# Antibody Fv variants against a Cyanophyceae nucleotidyl transferase domain protein

Target, a polymerase nucleotidyl transferase domain-containing protein from Cyanophyceae: MAQLQTLMPILQEFRQELAKFYGNRLVKLILFGSQARGNANEDSDIDIMVVLKGPISPGDEVIRMADIATQLDLKYNTFISLIPIADEDFVHRQTPLMDNIRREGIVL

Starting Fv: VH: EVQLVESGGGLVQPGRSLRLSCTASGFSLMRFRASWVRQAPGKGLEWVAEIKPKKNNYHTEYAESVKGRFTISRDDSKSIVYLQMNSLRTEDTALYYCTRGLYFFFFGSELWVNFMDVWGKGTTVTVSS VL: DIQMTQSPSSVSASVGDRVTITCRASQSISTLLNWYQQKPGKAPKLLIYAASNLFSGVPSRFSGSGSGTDFTLTISSLQPEDFASYFCQQYYEYPLTFGGGTKVEME

In silico complex, binder last:
């Protein structure tokens, strides 16, 4: 809880930078993993699913986002782990992992 | 502006050592795997060594032909990748490329990627008597 | 080690031709295969990753297909800048291995 309060301003800055970059393609950001469950420690990654409109090439999207994520990581001494996904896959992909992210993730 | 620049190549005798450096600019190396790929004159490409990012504990992999003789390392704070080449042989003669790439598993799409999207111009190593 | 066999080793073609290059793996590698282009005196460039994903900035005349052991790179209408060597590369397991290359040259 206290760690999430510290992270939220950083994550809002990240969302703003991605919105500038992606514009209307950015559907939502979802914090998941140990930070979202509340069992993160000092060395835990910040796991972010980046939901984008349309078909995507995930490798390209991670490379495109890398500079933004790295700038925040250097500024705040964090490690943002990025998972881009098409909104169609986010809505329709039915695996236990995706179900858990949809249920426990925190929309930013 | 994204660049990798290799240096440290040269002419050396068999059995000697050489250290290659690769300087990254225009991006942070921190999130990328780095590797060395070599190309002998008139020949194809041969993967030599790879080092994972910090997230993957800097894990290394080597081609069998160089294992035990070559060591890949990195210093992310300086944006440099190294290749220490010991006990050099004539068959190590090649143009050595530094590469960066994405080593990543995309949850959701269940896609593994491991590609080399940026290559340097290479540095030449010639091993001969 | 996984051996990658490319064919043909060279092809002579004219601008506008459809060119198909094949790559065969010595065991199944799922879709874990990349394609690179190399022009004389230049470093390789990534064209396609994970068998069929076109990398950013690569013209749409390039496409990749296949899974398992058999893969193809297709250039739908050859352009003058496409005369180059092409390499497949598997990443199913270490050591990473390249095919022997296919040289596409002017007829």

Residues are numbered sequentially along each chain, not by an antibody scheme. All structures and binding outcomes here are computed, not measured.

The site spans the target helix running through P58 to L74, the strand around I80 to I85, and nearby residues including R93 and L97. In the starting design, heavy-chain CDR-H3 lays mostly hydrophobic side chains across the start of the helix and the strand. CDR-H1 sits farther along the helix, and heavy-chain K55 in CDR-H2 forms a salt bridge with target D45. The light chain meets the target between S57 and I63.

Each candidate is made from, and compared with, the baseline, meaning the best design so far.

## Heavy-chain F107W

Heavy-chain F107 in CDR-H3 rests against target I83 and L97. Following F107W, the target is predicted to be bound about as well as by the baseline. Tryptophan touches the same residues, so its larger ring appears to fit without adding anything useful. The baseline keeps F107.

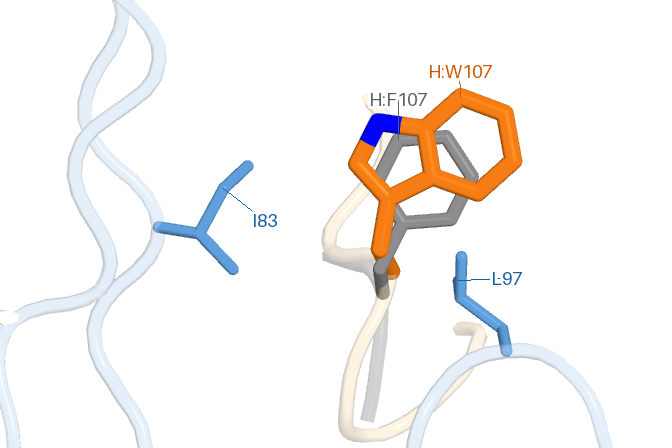
Heavy-chain F107W beside target I83 and L97, with the old side chain in gray, the new one in orange and target residues in blue. The close-ups each come from a single predicted structure, whose polar contacts are dashed; the text follows the consensus of the predictions, so the two can differ.

## Heavy-chain L111V

Heavy-chain L111 in CDR-H3 lies against target P58. Under L111V, the computed affinity moves downward. Valine cannot be placed reliably, so its contacts are unknown, but the shorter side chain may fail to reach the proline. L111 stays.

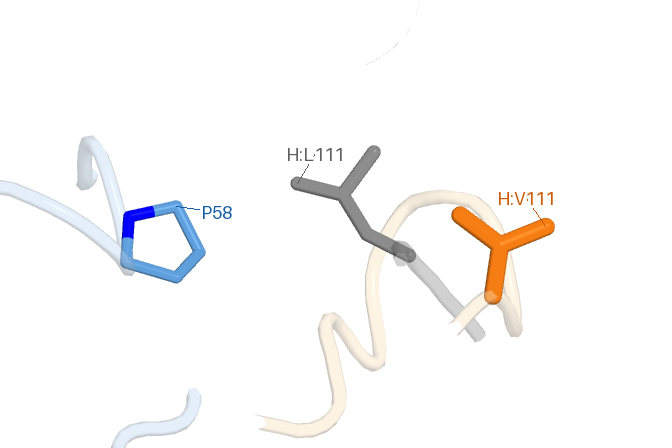
Heavy-chain L111V beside target P58.

## Heavy-chain R31Y

Heavy-chain R31 in CDR-H1 touches target A66 and A69, forms a salt bridge with D73, and hydrogen-bonds to T70 and the I80 backbone. Relative to the baseline, R31Y makes the Fv a far poorer predicted binder. Tyrosine's position is uncertain. A neutral ring cannot replace the salt bridge, which probably contributes to the loss. R31 stays.

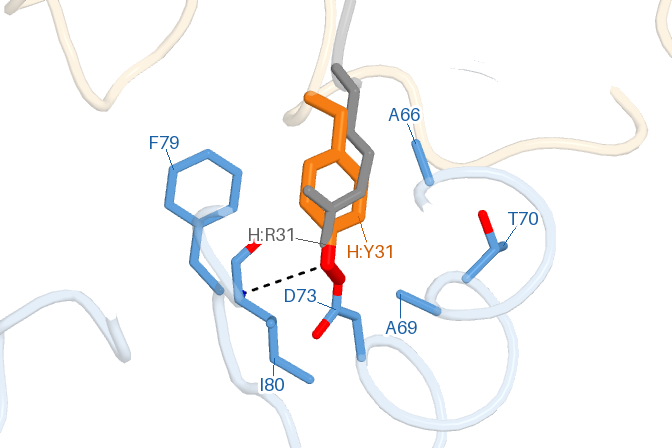
Heavy-chain R31Y with target A66, A69, T70, D73, F79 and I80.

## Heavy-chain L102V

Heavy-chain L102 in CDR-H3 contacts target G59 and V62. Following L102V, the target is expected to be bound better than by the baseline, and the mutation is carried forward.

Valine sits against target I63 instead. Heavy-chain M30 gains contact with target L74, and heavy-chain F104 with target P58. Heavy-chain R31 trades its hydrogen bond to target T70 for packing, while heavy-chain F106 leaves target G59 and V62. The smaller residue may let the loops settle more comfortably along the helix.

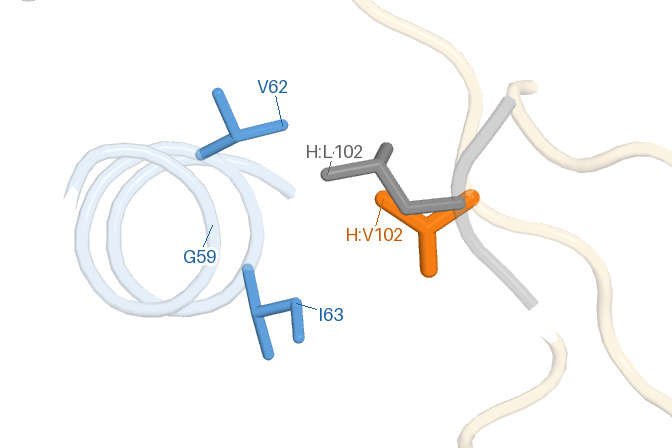
Heavy-chain L102V with target G59, V62 and I63.

## Heavy-chain F107Y

Heavy-chain F107 now lies among target M49, I85, L97 and M98. Under F107Y, the modelled affinity drops. Tyrosine contacts target I83 and L97, and its hydroxyl may be costly to bury in this nonpolar patch without a hydrogen-bond partner. The baseline is unchanged.

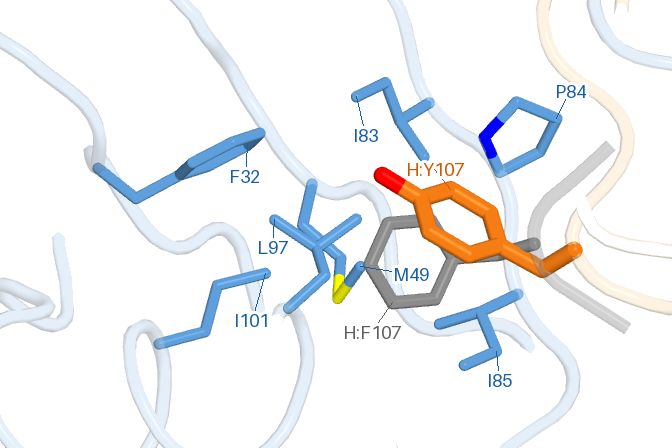
Heavy-chain F107Y with target residues including M49, I83, I85 and L97.

## Heavy-chain R31Y, revisited

In the current baseline, heavy-chain R31 touches target A66 and T70 and retains its bonds to D73 and the I80 backbone. Relative to this baseline, R31Y makes the Fv a far poorer binder in the prediction. Tyrosine again has no dependable placement. Since the hydrogen bond to target T70 is already absent, the D73 and I80 interactions look like the more important ones. R31 is retained.

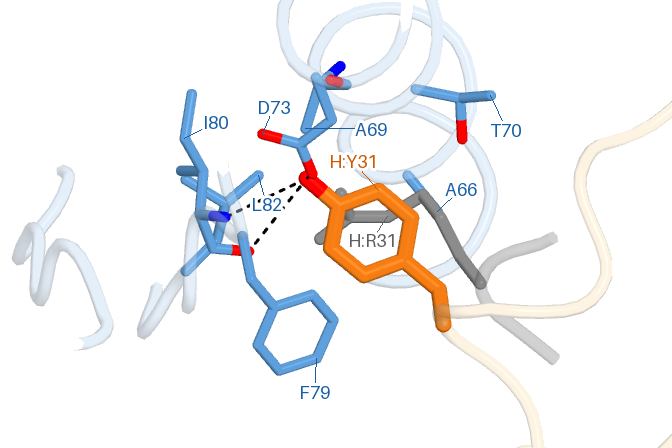
Heavy-chain R31Y with target residues including A66, T70, D73, I80 and L82.

## Heavy-chain F106L + F107R

In CDR-H3, heavy-chain F106 touches target P58, while heavy-chain F107 meets target M49, I85, L97 and M98. Following F106L + F107R, the target is predicted to be bound far worse than by the baseline. Neither new side chain is placed with confidence. A charge in the hydrophobic patch is a plausible cause, but this candidate does not separate the mutations. Neither is kept.

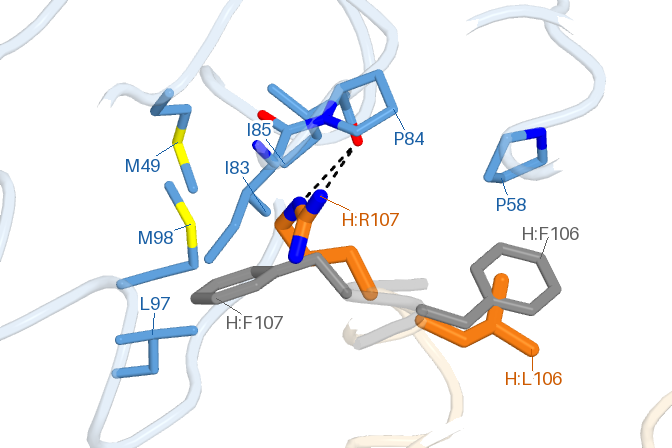
Heavy-chain F106L + F107R with target residues including M49, P58, I85, L97 and M98.

## Heavy-chain R31N + D117G

Heavy-chain R31 links to target D73 and the I80 backbone, whereas heavy-chain D117 in CDR-H3 only grazes target I63. Under R31N + D117G, the computed affinity falls steeply. The new contacts are uncertain at both positions. Asparagine is neutral and probably too short to stand in for arginine, although glycine could also loosen the base of CDR-H3. Both mutations are dropped.

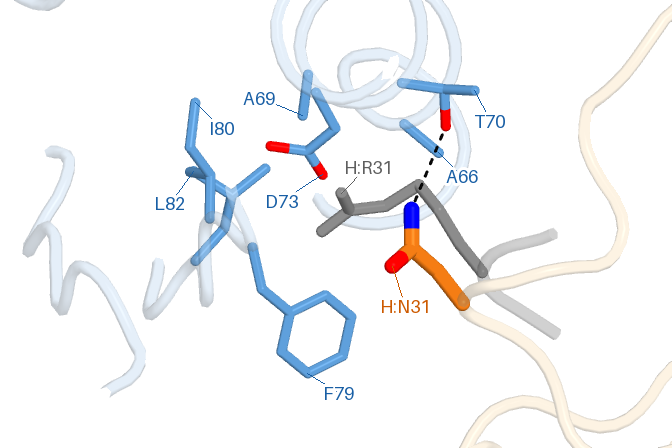
Heavy-chain R31N with target residues including A66, T70, D73 and I80.

## Heavy-chain F106D

The ring of heavy-chain F106 leans on target P58. Relative to the baseline, F106D makes the Fv a better predicted binder, and this candidate becomes the baseline. Aspartate merely brushes the proline, so the contacts do not explain the gain. One possibility is that the position is exposed enough to suit a well-solvated side chain.

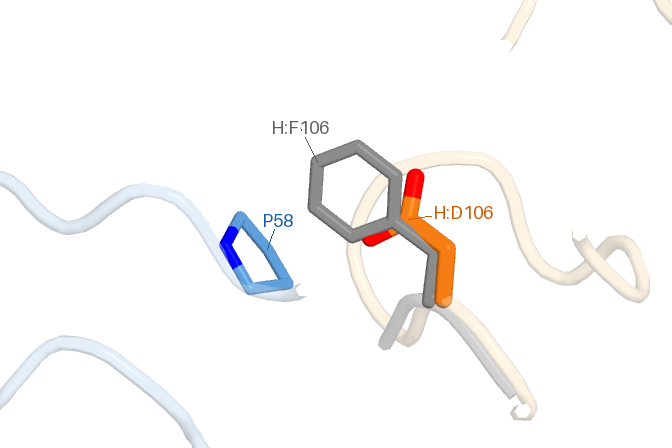
Heavy-chain F106D beside target P58.

## Light-chain F55D

Light-chain F55 in CDR-L2 covers target I63. Following F55D, the target is expected to be bound worse than by the baseline. The aspartate lands near target D60, and repulsion between the negative charges probably disturbs this edge of the site. Light-chain Y49 loses its hydrogen bonds to target S57 and the G59 backbone, and heavy-chain F115 loses contact with target G59. F55 stays.

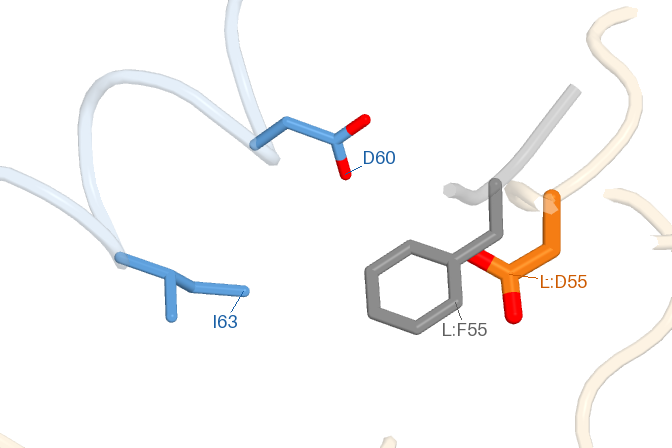
Light-chain F55D with target D60 and I63.

## Heavy-chain M30L + G108L

Heavy-chain M30 in CDR-H1 contacts target T70 and L74, and heavy-chain G108 in CDR-H3 just reaches target R93. Under M30L + G108L, the modelled affinity moves upward, and both mutations are carried forward.

Heavy-chain L30 keeps the methionine's partners. Heavy-chain L108 lies against target I85, D89 and R93, with a hydrogen bond from its backbone to R93. The added packing suggests a benefit at position 108, but neither mutation is tested alone.

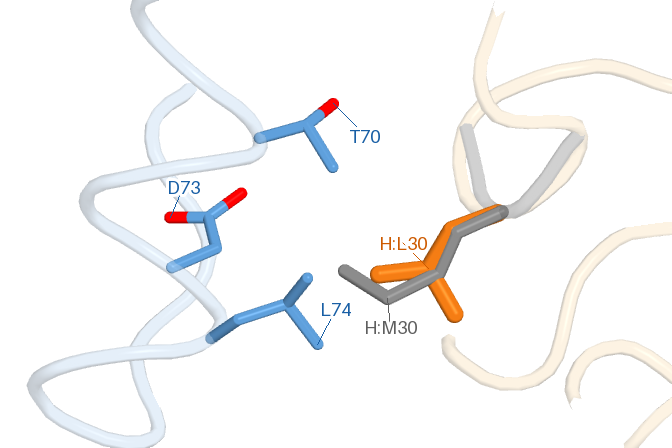
Heavy-chain M30L with target T70, D73 and L74.

## Heavy-chain F107A

Heavy-chain F107 at this stage contacts the target's F32, M49, I83, L97 and I101. Relative to the baseline, F107A is predicted to make the Fv a better binder, and it joins the baseline.

Alanine only skims target M49, I83, I85 and L97, while heavy-chain F105 gains contact with target I83. Removing the ring may give this neighbor room to approach. Taken with the tryptophan, tyrosine and arginine candidates, this suggests that position 107 favors nonpolar character but does not need bulk.

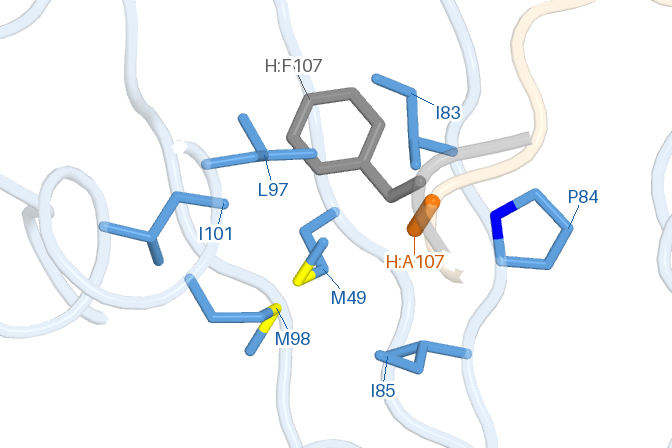
Heavy-chain F107A with target residues including M49, I83, I85 and L97.

## Light-chain Y49R

Light-chain Y49, a framework residue, rests on target G59 and hydrogen-bonds to its backbone and to target S57. Following Y49R, the target is predicted to be bound about as well as by the baseline.

Arginine keeps the S57 bond and G59 packing, lacks the backbone bond, and adds a salt bridge with target D60. Light-chain N53 gains a hydrogen bond to target S57, and heavy-chain R31 reaches target A69. However, heavy-chain F115 and light-chain F55 and S56 lose packing against target G59, I63 and D60, respectively. The gains and losses seem to cancel, and Y49 stays.

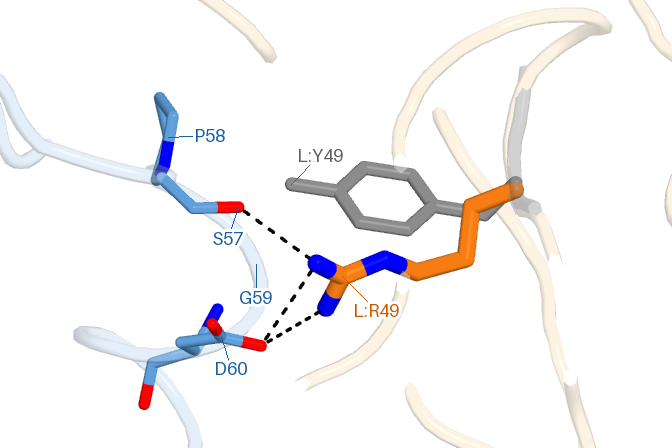
Light-chain Y49R with target S57, P58, G59 and D60.

## Heavy-chain R31F + L108E

Heavy-chain R31 touches target A66 and bonds to D73 and the I80 backbone, while heavy-chain L108 contacts target I85, D89 and R93. Under R31F + L108E, the computed affinity moves sharply downward.

Phenylalanine meets target V62, A66 and L82 but makes none of arginine's polar bonds. Glutamate retains the contacts with target R93 and adds a salt bridge to it, yet sits near the like-charged target D89. Heavy-chain S28 and E110 gain contact with target T70 and T95, respectively, while the light chain loses contacts at target G59 and D60. Losing the arginine probably hurts, as with R31Y, and charge repulsion may add to the cost. Neither mutation is kept.

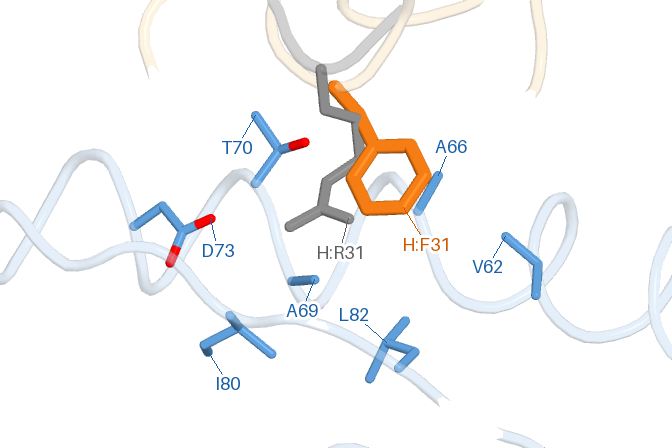
Heavy-chain R31F with target residues including V62, A66, D73, I80 and L82.

## Heavy-chain Y103R

Heavy-chain Y103 in CDR-H3 has no consistent contact with the target. Relative to the baseline, Y103R makes the Fv a roughly equivalent predicted binder. Arginine finds no lasting partner either, which likely explains why the change in chemistry matters so little. Y103 stays.

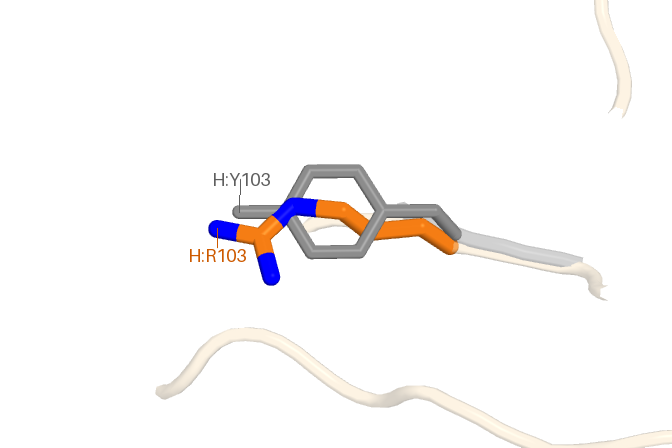
Heavy-chain Y103R, with no target residue near enough to be drawn.

## Heavy-chain M30L + L102V + F106D + F107A + G108L

The best design overall carries these mutations. It is predicted to bind far better than the starting Fv, and its interface is modelled with confidence.

Final Fv: VH: EVQLVESGGGLVQPGRSLRLSCTASGFSLLRFRASWVRQAPGKGLEWVAEIKPKKNNYHTEYAESVKGRFTISRDDSKSIVYLQMNSLRTEDTALYYCTRGVYFFDALSELWVNFMDVWGKGTTVTVSS VL: DIQMTQSPSSVSASVGDRVTITCRASQSISTLLNWYQQKPGKAPKLLIYAASNLFSGVPSRFSGSGSGTDFTLTISSLQPEDFASYFCQQYYEYPLTFGGGTKVEME

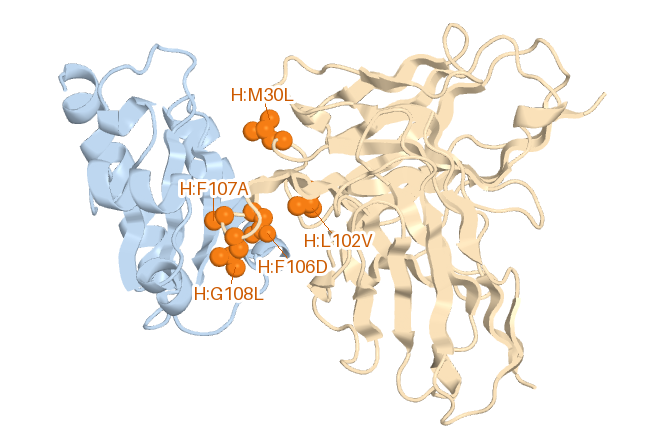
The whole final complex, with the target in pale blue, the Fv in pale orange and the side chains that differ from the start as orange spheres.

## What this target wants from a binder

The predictions most clearly favor arginine at heavy-chain 31, where it reaches target D73 and the I80 backbone. Heavy-chain K55 supplies another salt bridge, to target D45, though no candidate tests it.

Along the target helix, the favored design uses hydrophobic side chains: heavy-chain L30 near target L74, a compact heavy-chain V102 at target I63, and heavy-chain F104 and F115 around target G59. Light-chain F55 also covers target I63, and either tyrosine or arginine serves at light-chain 49.

At the patch around target I83, I85 and L97, the predictions favor a small nonpolar residue at heavy-chain 107, alongside heavy-chain F105 and L108. Elsewhere in CDR-H3, they prefer aspartate to phenylalanine at 106 and leucine to valine at 111.

They disfavor replacing heavy-chain R31, putting tyrosine or possibly a charge at heavy-chain 107, and placing an acid at light-chain 55 beside target D60. An acid at heavy-chain 108, near target D89, is also suspect, although that evidence comes only from a paired mutation.